The surface this nanobody covers, on a short chain dehydrogenase from Sordariomycetes, runs from one face of a helix through a loop and onto a beta strand. None of the binders described here has been made or tested, so every structure and binding effect is a prediction.

Target sequence: MASDKKVVLVTGGNTGLGLEVVKALYASSLPYQIIIGCRTVAKGESAIASLTHQILESTSQLSTVQLDTSQDSSIETAVQDIESRFGRLDVLVNNAGGLHALLPER

Starting nanobody: QVQLVESGGGSVQAGGSLRLSCAASGVLSGIFRMGWFRQAPGKQREFVAAIDVSDGTTYYADSVKGRFTITRDNAKNTMYLQMDSLKPEDTAVYYCNAQKFTSRGTHYQYWGQGTQVTVSS

The predicted pose of the binder on its target:
Amino acid sequence: MASDKKVVLVTGGNTGLGLEVVKALYASSLPYQIIIGCRTVAKGESAIASLTHQILESTSQLSTVQLDTSQDSSIETAVQDIESRFGRLDVLVNNAGGLHALLPER
Amino acid sequence: QVQLVESGGGSVQAGGSLRLSCAASGVLSGIFRMGWFRQAPGKQREFVAAIDVSDGTTYYADSVKGRFTITRDNAKNTMYLQMDSLKPEDTAVYYCNAQKFTSRGTHYQYWGQGTQVTVSS
Repeated sequence: MASDKKVVLVTGGNTGLGLEVVKALYASSLPYQIIIGCRTVAKGESAIASLTHQILESTSQLSTVQLDTSQDSSIETAVQDIESRFGRLDVLVNNAGGLHALLPER
Repeated sequence: QVQLVESGGGSVQAGGSLRLSCAASGVLSGIFRMGWFRQAPGKQREFVAAIDVSDGTTYYADSVKGRFTITRDNAKNTMYLQMDSLKPEDTAVYYCNAQKFTSRGTHYQYWGQGTQVTVSS
């Protein structure tokens, strides 16, 4: 039976608190599709390589998306890419500028 | 695309042995680790053992260390789990697992259909 994995985008997930969120999800016994949003994909790829080396027990998958939360077009492009690749986005963890970075803020 | 097919499951009395096999086929380039997970009724799928493709380094969950041995035949693209000193708590569906990196660094996991292991007291 195919597992119905939650698709989780973590903005700024390649470093700092965002990476700690990614690591906690990846270490969980629940299967996630974890998407590391970062300004350059190479940084996300480095984080993925490190996590897969450190954590053997994970049933989750990791990918990256280019995401500049200061640019509305980058946000829209990332969401379209996620929906195209995974069919859904279930959870957004916004660590690159708070949740307001994906919603207009004054 | 990676396909994984398990075999070797069955029923055995406590203290007995079984050997599981997992044959891999499809696009195997980029696979860096193969392993076994298991899922008992009402529980989450849990890690059992893994082997790194490049250097053969093995890893085991504490609950199976010293009783289970993972090996891999590179020429046949087949991985094995030798299970000795089996206990009723080893009863589960056992899943073959392969982990792959694409050229863009995306991490995928692939799973077999599972093979039942039942250990009776």

The binder's CDR1 loop meets the target helix at Thr52, CDR2 and the framework cover the target loop from Leu56 to Thr59, and CDR3 follows the target strand around Leu62. Each variant is built from and compared with the incumbent, the best design so far. Replacements are always in the binder.

## Variant 1: positions 32 and 109

The replacements are phenylalanine 32 to threonine and glutamine 109 to methionine. Phe32 rests on target Thr52, while Gln109 hydrogen-bonds to the target backbone at Ser58 and Ser60.

The predicted verdict is much weaker binding, so the starting design stays. No reliable complex emerges. Methionine cannot reproduce glutamine's hydrogen bonds, though losing the aromatic ring may also matter.

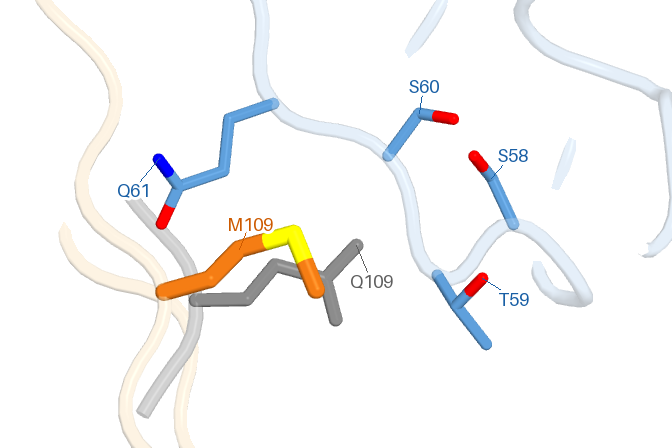
Glutamine 109 to methionine, overlaid on the earlier pose near target Ser58 and Ser60, with the old side chain gray, the new orange and target residues blue. Here and below, any dashes link polar atoms that lie close in one sampled model; the text goes by what most predictions agree on, which may be fewer bonds.

## Variant 2: positions 105 and 108

Next come glycine 105 to proline and tyrosine 108 to threonine. Gly105 grazes target Glu45 and Ile48, and Tyr108 grazes target Gln61.

The modelled variant performs on par with the incumbent, which is retained. Both new residues remain peripheral, suggesting that neither original contributes much.

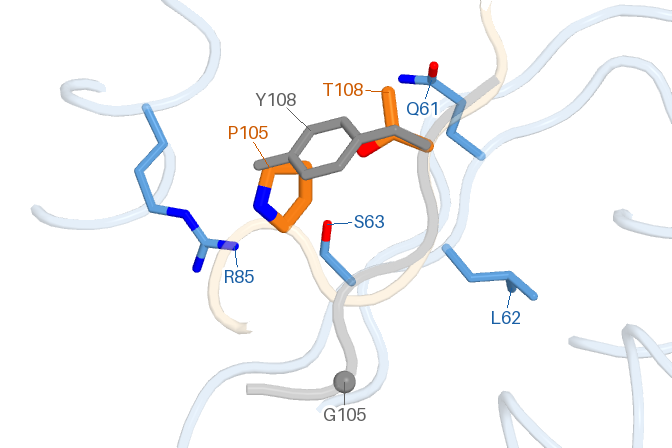
Glycine 105 to proline and tyrosine 108 to threonine near target Gln61 to Ser63, with the old binder overlaid on the new pose.

## Variant 3: positions 107 and 108

This variant changes histidine 107 to glutamine and tyrosine 108 to arginine. His107 lies against target Tyr26, Thr52 and Leu62, pairing backbones with the last. Tyr108 hardly reaches target Gln61.

The variant shows better predicted binding and becomes the incumbent. Gln107 keeps the pairing and adds a side-chain hydrogen bond to the same leucine's backbone, while Arg108 bonds to target Gln61. Either new link could explain the gain.

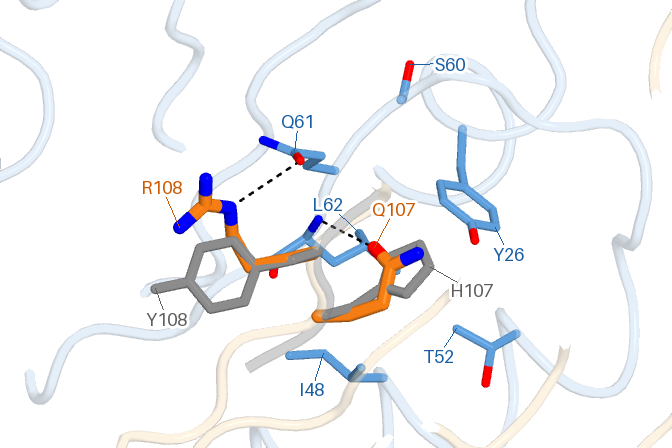
Histidine 107 to glutamine and tyrosine 108 to arginine, with target Tyr26, Gln61 and Leu62.

## Variant 4: positions 32 and 106

The replacements are phenylalanine 32 to tyrosine and threonine 106 to serine. Phe32 contacts target Thr52, and Thr106 now hydrogen-bonds to target Arg85.

Introducing them leaves computed affinity about unchanged, and neither is kept. Tyr32 preserves the ring contact, while Ser106 bonds to target Ser63 instead, plausibly an even trade.

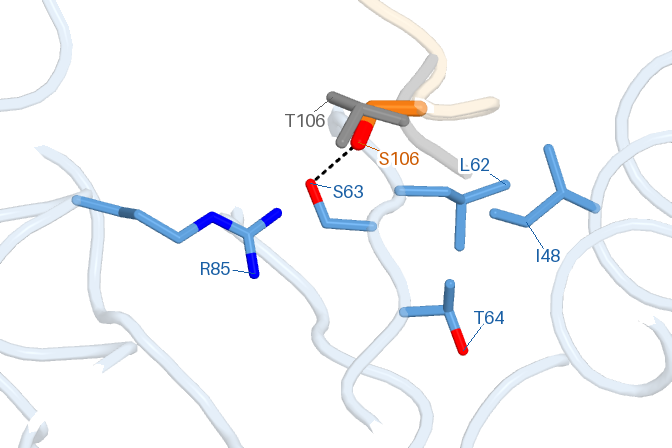
Threonine 106 to serine, with target Ser63 and Arg85.

## Variant 5: positions 33, 106 and 109

This variant combines arginine 33 to valine, threonine 106 to tyrosine and glutamine 109 to serine. Arg33 bonds to the target backbone at Thr52 and leans on target Leu56. Thr106 bonds to target Arg85, and Gln109 to the backbone of target Ser58 and Ser60.

Predicted binding drops steeply, and no convincing pose is found. Valine and serine are probably too short to reach the target backbone, but their effects cannot be separated from tyrosine's.

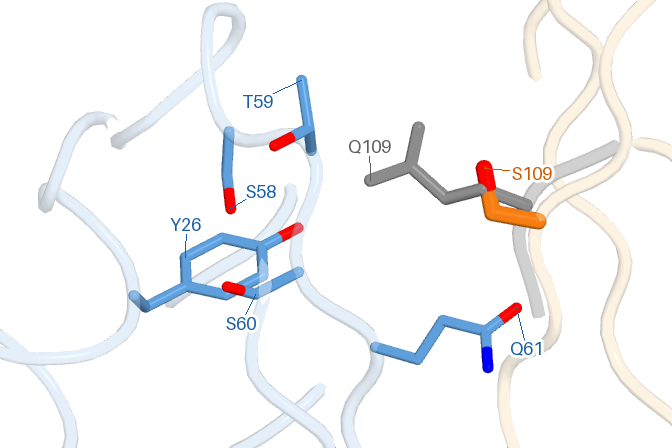
Glutamine 109 to serine, overlaid on the earlier pose near target Ser58 to Gln61.

## Variant 6: position 106

The sole replacement is threonine 106 to aspartate, at the residue that hydrogen-bonds to target Arg85.

The computed verdict is improved binding, and Asp106 joins the incumbent. It forms a salt bridge with target Arg85, touches Ser63 and bonds to the backbone of Thr64. Matching a positive target residue with a negative side chain is the likely benefit.

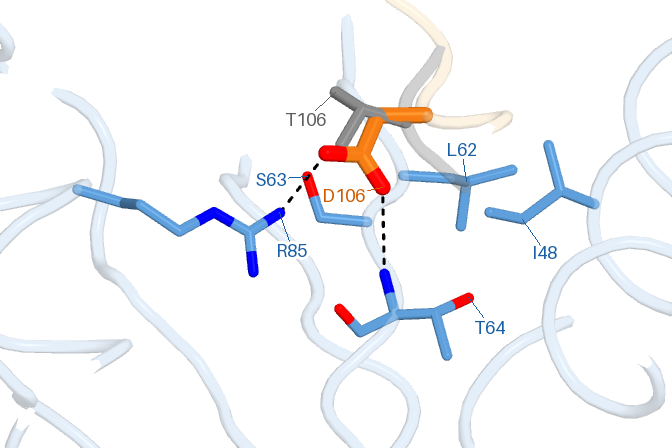
Threonine 106 to aspartate, with target Ser63, Thr64 and Arg85.

## Variant 7: positions 59, 101 and 107

The replacements are tyrosine 59 to glycine, phenylalanine 101 to tyrosine and glutamine 107 back to histidine. Tyr59 rests on target Leu56 and Phe101 on target Thr52. Gln107 bonds to target Tyr26 and Leu62.

The variant is predicted to outperform the incumbent, and all three carry forward. Tyr101 hydrogen-bonds to target Thr52 and lies against Ile48. His107 keeps the bond to target Tyr26 while also pressing against it. These rings may suit a surface that mixes hydroxyls with hydrophobic groups. Gly59 gives up most of its contact, and its own effect is unclear.

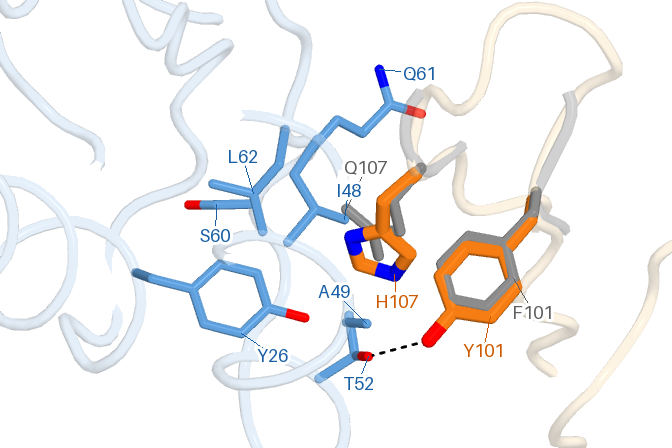
Glutamine 107 to histidine and phenylalanine 101 to tyrosine, with target Tyr26, Ile48, Thr52 and Leu62.

## Variant 8: positions 105, 106 and 109

Next are glycine 105 to leucine, aspartate 106 to glutamine and glutamine 109 to glutamate. Gly105 skims the target helix, Asp106 pairs with target Arg85, and Gln109 bonds to the target backbone.

The variant shows far poorer predicted binding. The pose shifts: Leu105 meets target Glu45, Gln106 has no stable partner, and Glu109 pairs with target Lys5. Losing the charge at 106 may hurt, as may glutamate's inability to donate hydrogen bonds to backbone carbonyls.

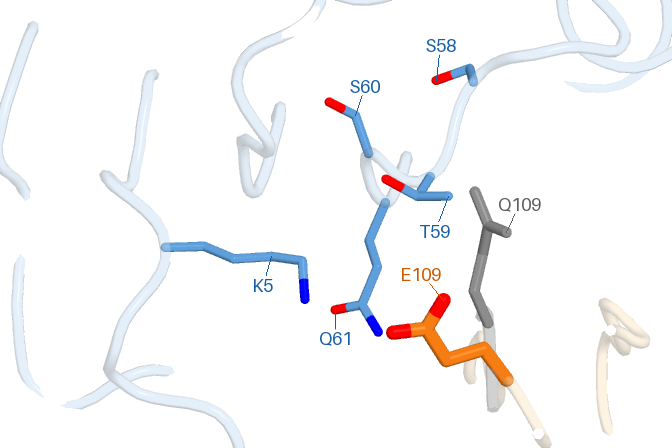
Glutamine 109 to glutamate, with target Lys5, Ser58 and Ser60.

## Variant 9: positions 33, 101 and 108

This variant changes arginine 33 to phenylalanine, tyrosine 101 to glutamate and arginine 108 to glutamine. Arg33 and Tyr101 both bond to target Thr52, while Arg108 now only brushes target Gln61.

Introducing them sharply decreases predicted affinity and leaves no dependable pose. Removing both hydrogen-bond partners of that threonine is a plausible cause.

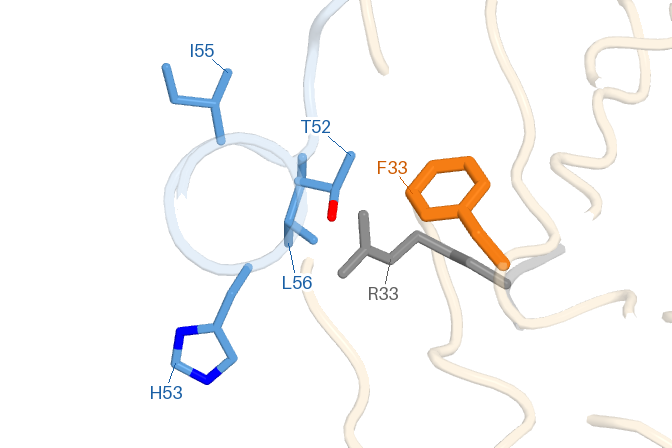
Arginine 33 to phenylalanine, overlaid on the earlier pose near target Thr52 and Leu56.

## Variant 10: positions 59, 99 and 104

The replacements are glycine 59 to methionine, glutamine 99 to methionine and arginine 104 to glutamine. Gly59 and Gln99 graze target Leu56, and Arg104 lies against target Arg85 despite their like charges.

Modelled binding falls greatly, with no credible complex. The contacts do not explain this, since relieving charge repulsion would ordinarily help.

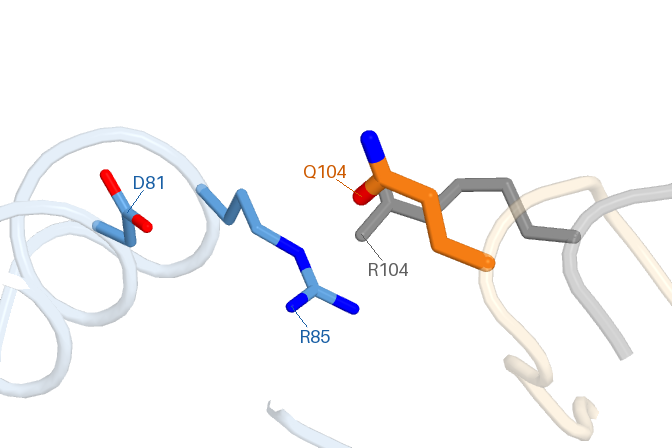
Arginine 104 to glutamine, with target Asp81 and Arg85.

## Variant 11: positions 32 and 106

Here the changes are phenylalanine 32 to leucine and aspartate 106 to glutamate. Phe32 covers target Thr52, and Asp106 engages target Ser63 and Arg85.

The predicted verdict is much worse binding, without a trustworthy pose. Charge is conserved, so the longer acid, the missing ring or both may be responsible.

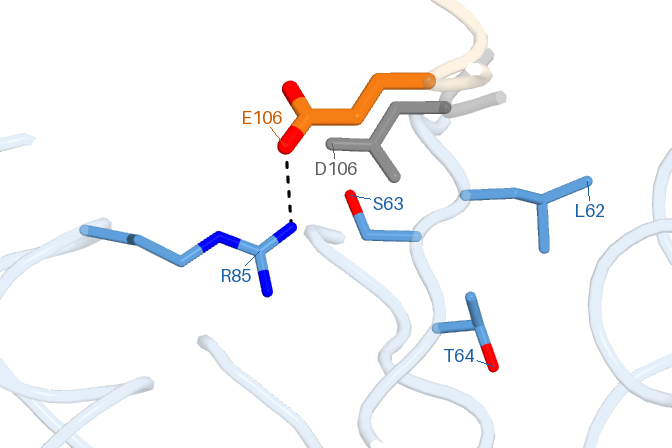
Aspartate 106 to glutamate, with target Ser63 and Arg85.

## Variant 12: positions 33 and 106

This variant changes arginine 33 to asparagine and aspartate 106 to asparagine. Arg33 holds target Thr52 and Leu56, while Asp106 holds target Ser63 and Arg85.

In the prediction it performs far below the incumbent and cannot be placed reliably. Asparagine lacks arginine's reach and aspartate's charge, probably weakening both sites.

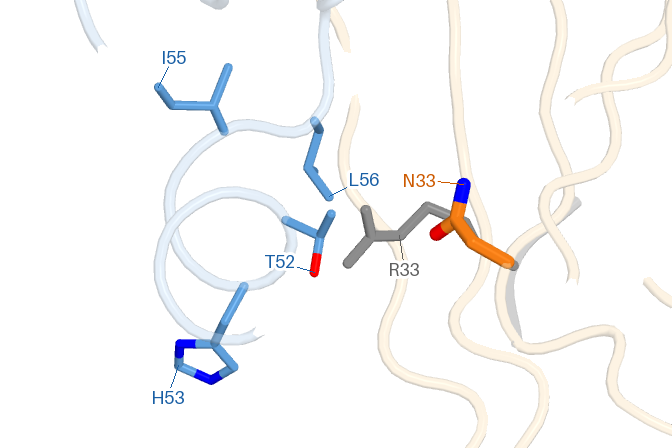
Arginine 33 to asparagine, overlaid on the earlier pose near target Thr52 and Leu56.

## Variant 13: positions 33 and 108

Next come arginine 33 to threonine and arginine 108 to histidine. Arg33 spans target Thr52 and Leu56, whereas Arg108 scarcely meets target Gln61.

The variant shows much poorer computed binding. Thr33 makes no lasting contact, His108 stays peripheral, and binder Asp106 and His107 each lose a hydrogen bond. The loss of Arg33 is the likelier cause, though it is not isolated.

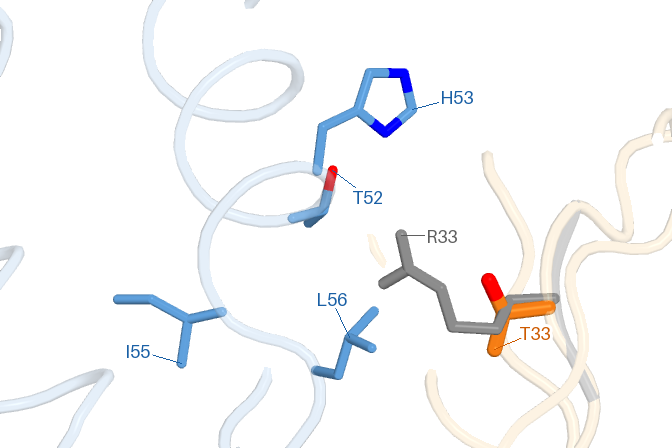
Arginine 33 to threonine, with target Thr52 and Leu56.

## Variant 14: positions 59 and 101

The replacements are glycine 59 to tyrosine and tyrosine 101 to methionine. Gly59 grazes target Leu56, and Tyr101 contacts target Ile48 and Thr52.

Introducing them decreases expected affinity. Tyr59 regains its contact with target Leu56, and Met101 still touches target Ile48 but makes no hydrogen bond to Thr52. That missing bond may account for the decline, although Tyr59 could contribute.

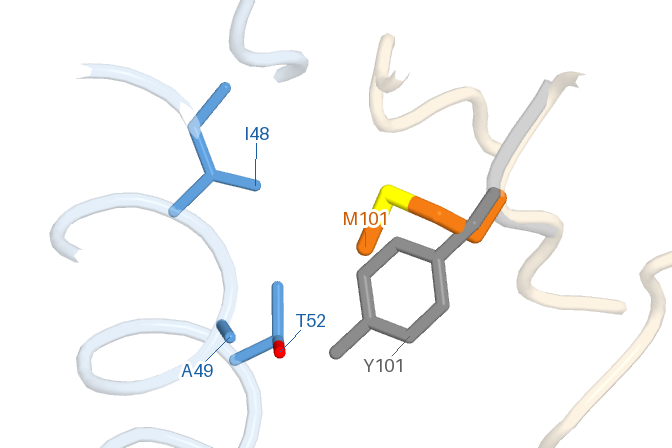
Tyrosine 101 to methionine, with target Ile48, Ala49 and Thr52.

## Variant 15: positions 59, 106 and 108

This variant combines glycine 59 to arginine, aspartate 106 to phenylalanine and arginine 108 to glutamate. Of the old residues, only Asp106 has firm contacts, with target Ser63 and Arg85.

Predicted binding drops. Arg59 reaches target Leu56, Glu108 remains marginal, and Phe106 lies across target Ser63, Thr64 and Arg85. Nonpolar contact seems a poor substitute for a salt bridge on this polar patch.

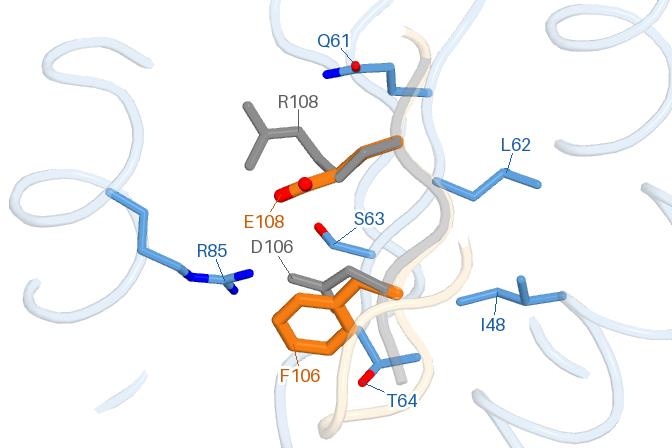
Aspartate 106 to phenylalanine and arginine 108 to glutamate, with target Gln61, Ser63 and Arg85.

## Variant 16: positions 108 and 109

The changes are arginine 108 to lysine and glutamine 109 to isoleucine. Arg108 brushes target Gln61, and Gln109 bonds to the backbone of target Ser58 and Ser60.

The modelled verdict is weaker binding. Lys108 stays at the margin. Ile109 preserves contact with target Thr59 and Gln61 but lacks the side-chain hydrogen bonds, suggesting that filling this space is not enough.

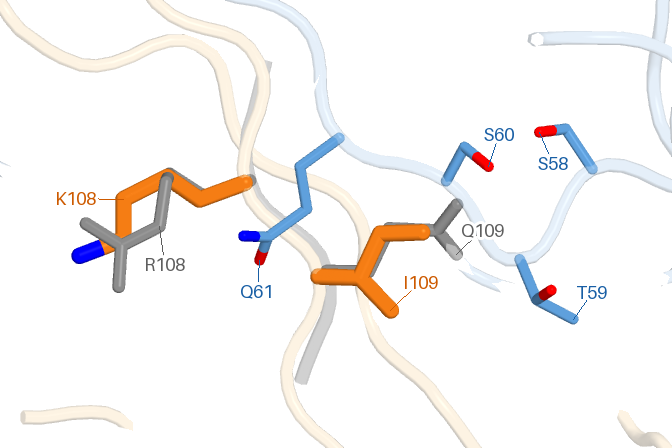
Glutamine 109 to isoleucine and arginine 108 to lysine, with target Ser58 to Gln61.

## Variant 17: positions 33 and 105

This variant changes arginine 33 to glutamate and glycine 105 to histidine. Arg33 contacts target Thr52 and Leu56, and Gly105 skims target Glu45 and Ile48.

Its predicted performance is far worse than the incumbent's. The binder adopts a different pose, with Glu33 at target Thr40 to Ala42 and His105 on target Asp72. Reversed charge or added bulk may disfavor the original fit.

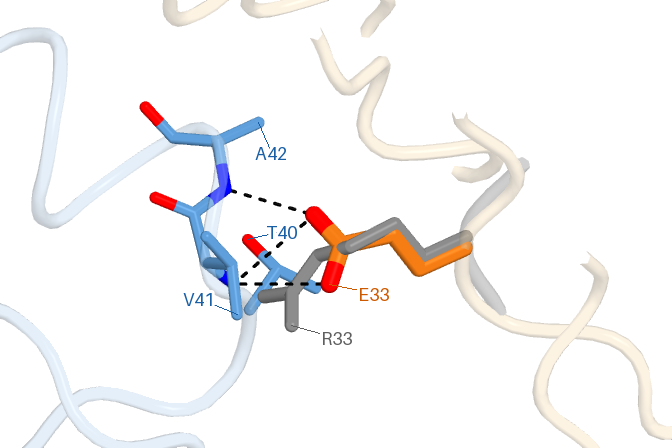
Arginine 33 to glutamate near target Thr40 to Ala42, with the old binder overlaid on the new pose.

## Variant 18: position 107

The single replacement is histidine 107 to isoleucine. His107 nestles among target Tyr26, Thr52 and Leu62, hydrogen-bonding to the tyrosine.

The variant shows far poorer predicted binding. Ile107 keeps the backbone pairing and touches target Ile48, but loses target Tyr26, while binder Tyr101 loses its bond to target Thr52. This site apparently wants a side chain that can hydrogen-bond, as histidine and glutamine both do.

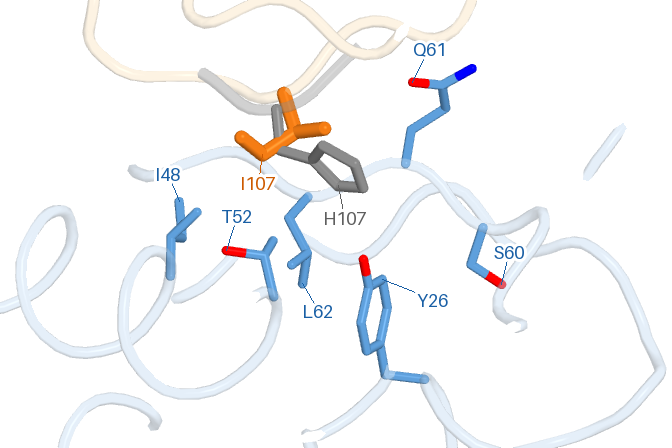
Histidine 107 to isoleucine, with target Tyr26, Ile48, Thr52 and Leu62.

## What the target wants

The best design is variant 7, predicted to bind far better than the start, with a confidently modelled interface. It differs from the start by Gly59, Tyr101, Asp106 and Arg108.

Final sequence: QVQLVESGGGSVQAGGSLRLSCAASGVLSGIFRMGWFRQAPGKQREFVAAIDVSDGTTGYADSVKGRFTITRDNAKNTMYLQMDSLKPEDTAVYYCNAQKYTSRGDHRQYWGQGTQVTVSS

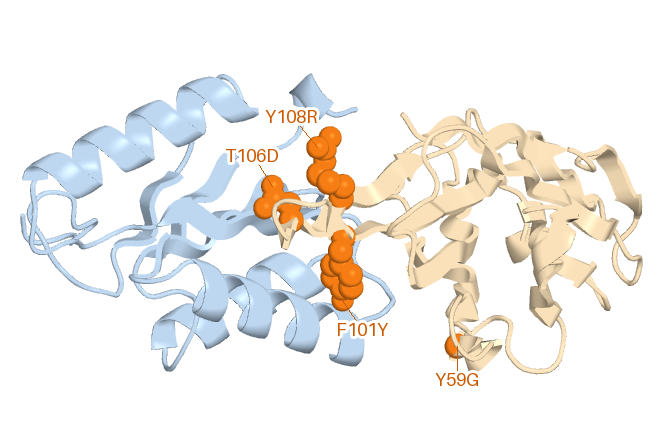
The final complex, with the target pale blue, the binder pale orange and side chains that differ from the start as orange spheres.

The predictions favor side chains that combine close fit with specific polar bonds. Single replacements give the clearest evidence: a short acid at binder position 106, facing target Arg85, and a hydrogen-bonding residue such as histidine at 107, beside target Tyr26.

Combined replacements suggest keeping binder Arg33 and Gln109 to bond with the target backbone, Tyr101 to bond with target Thr52, and an aromatic ring at 32. Binder Phe37, Phe47 and Trp111 cover the target loop but are never varied. Positions 59 and 108 make little contact in the final design, so their preferences are uncertain.

The predictions argue against shortening Arg33 or reversing its charge, removing the charge of Asp106, and trading the hydrogen bonds at 101, 107 or 109 for hydrophobic contact alone.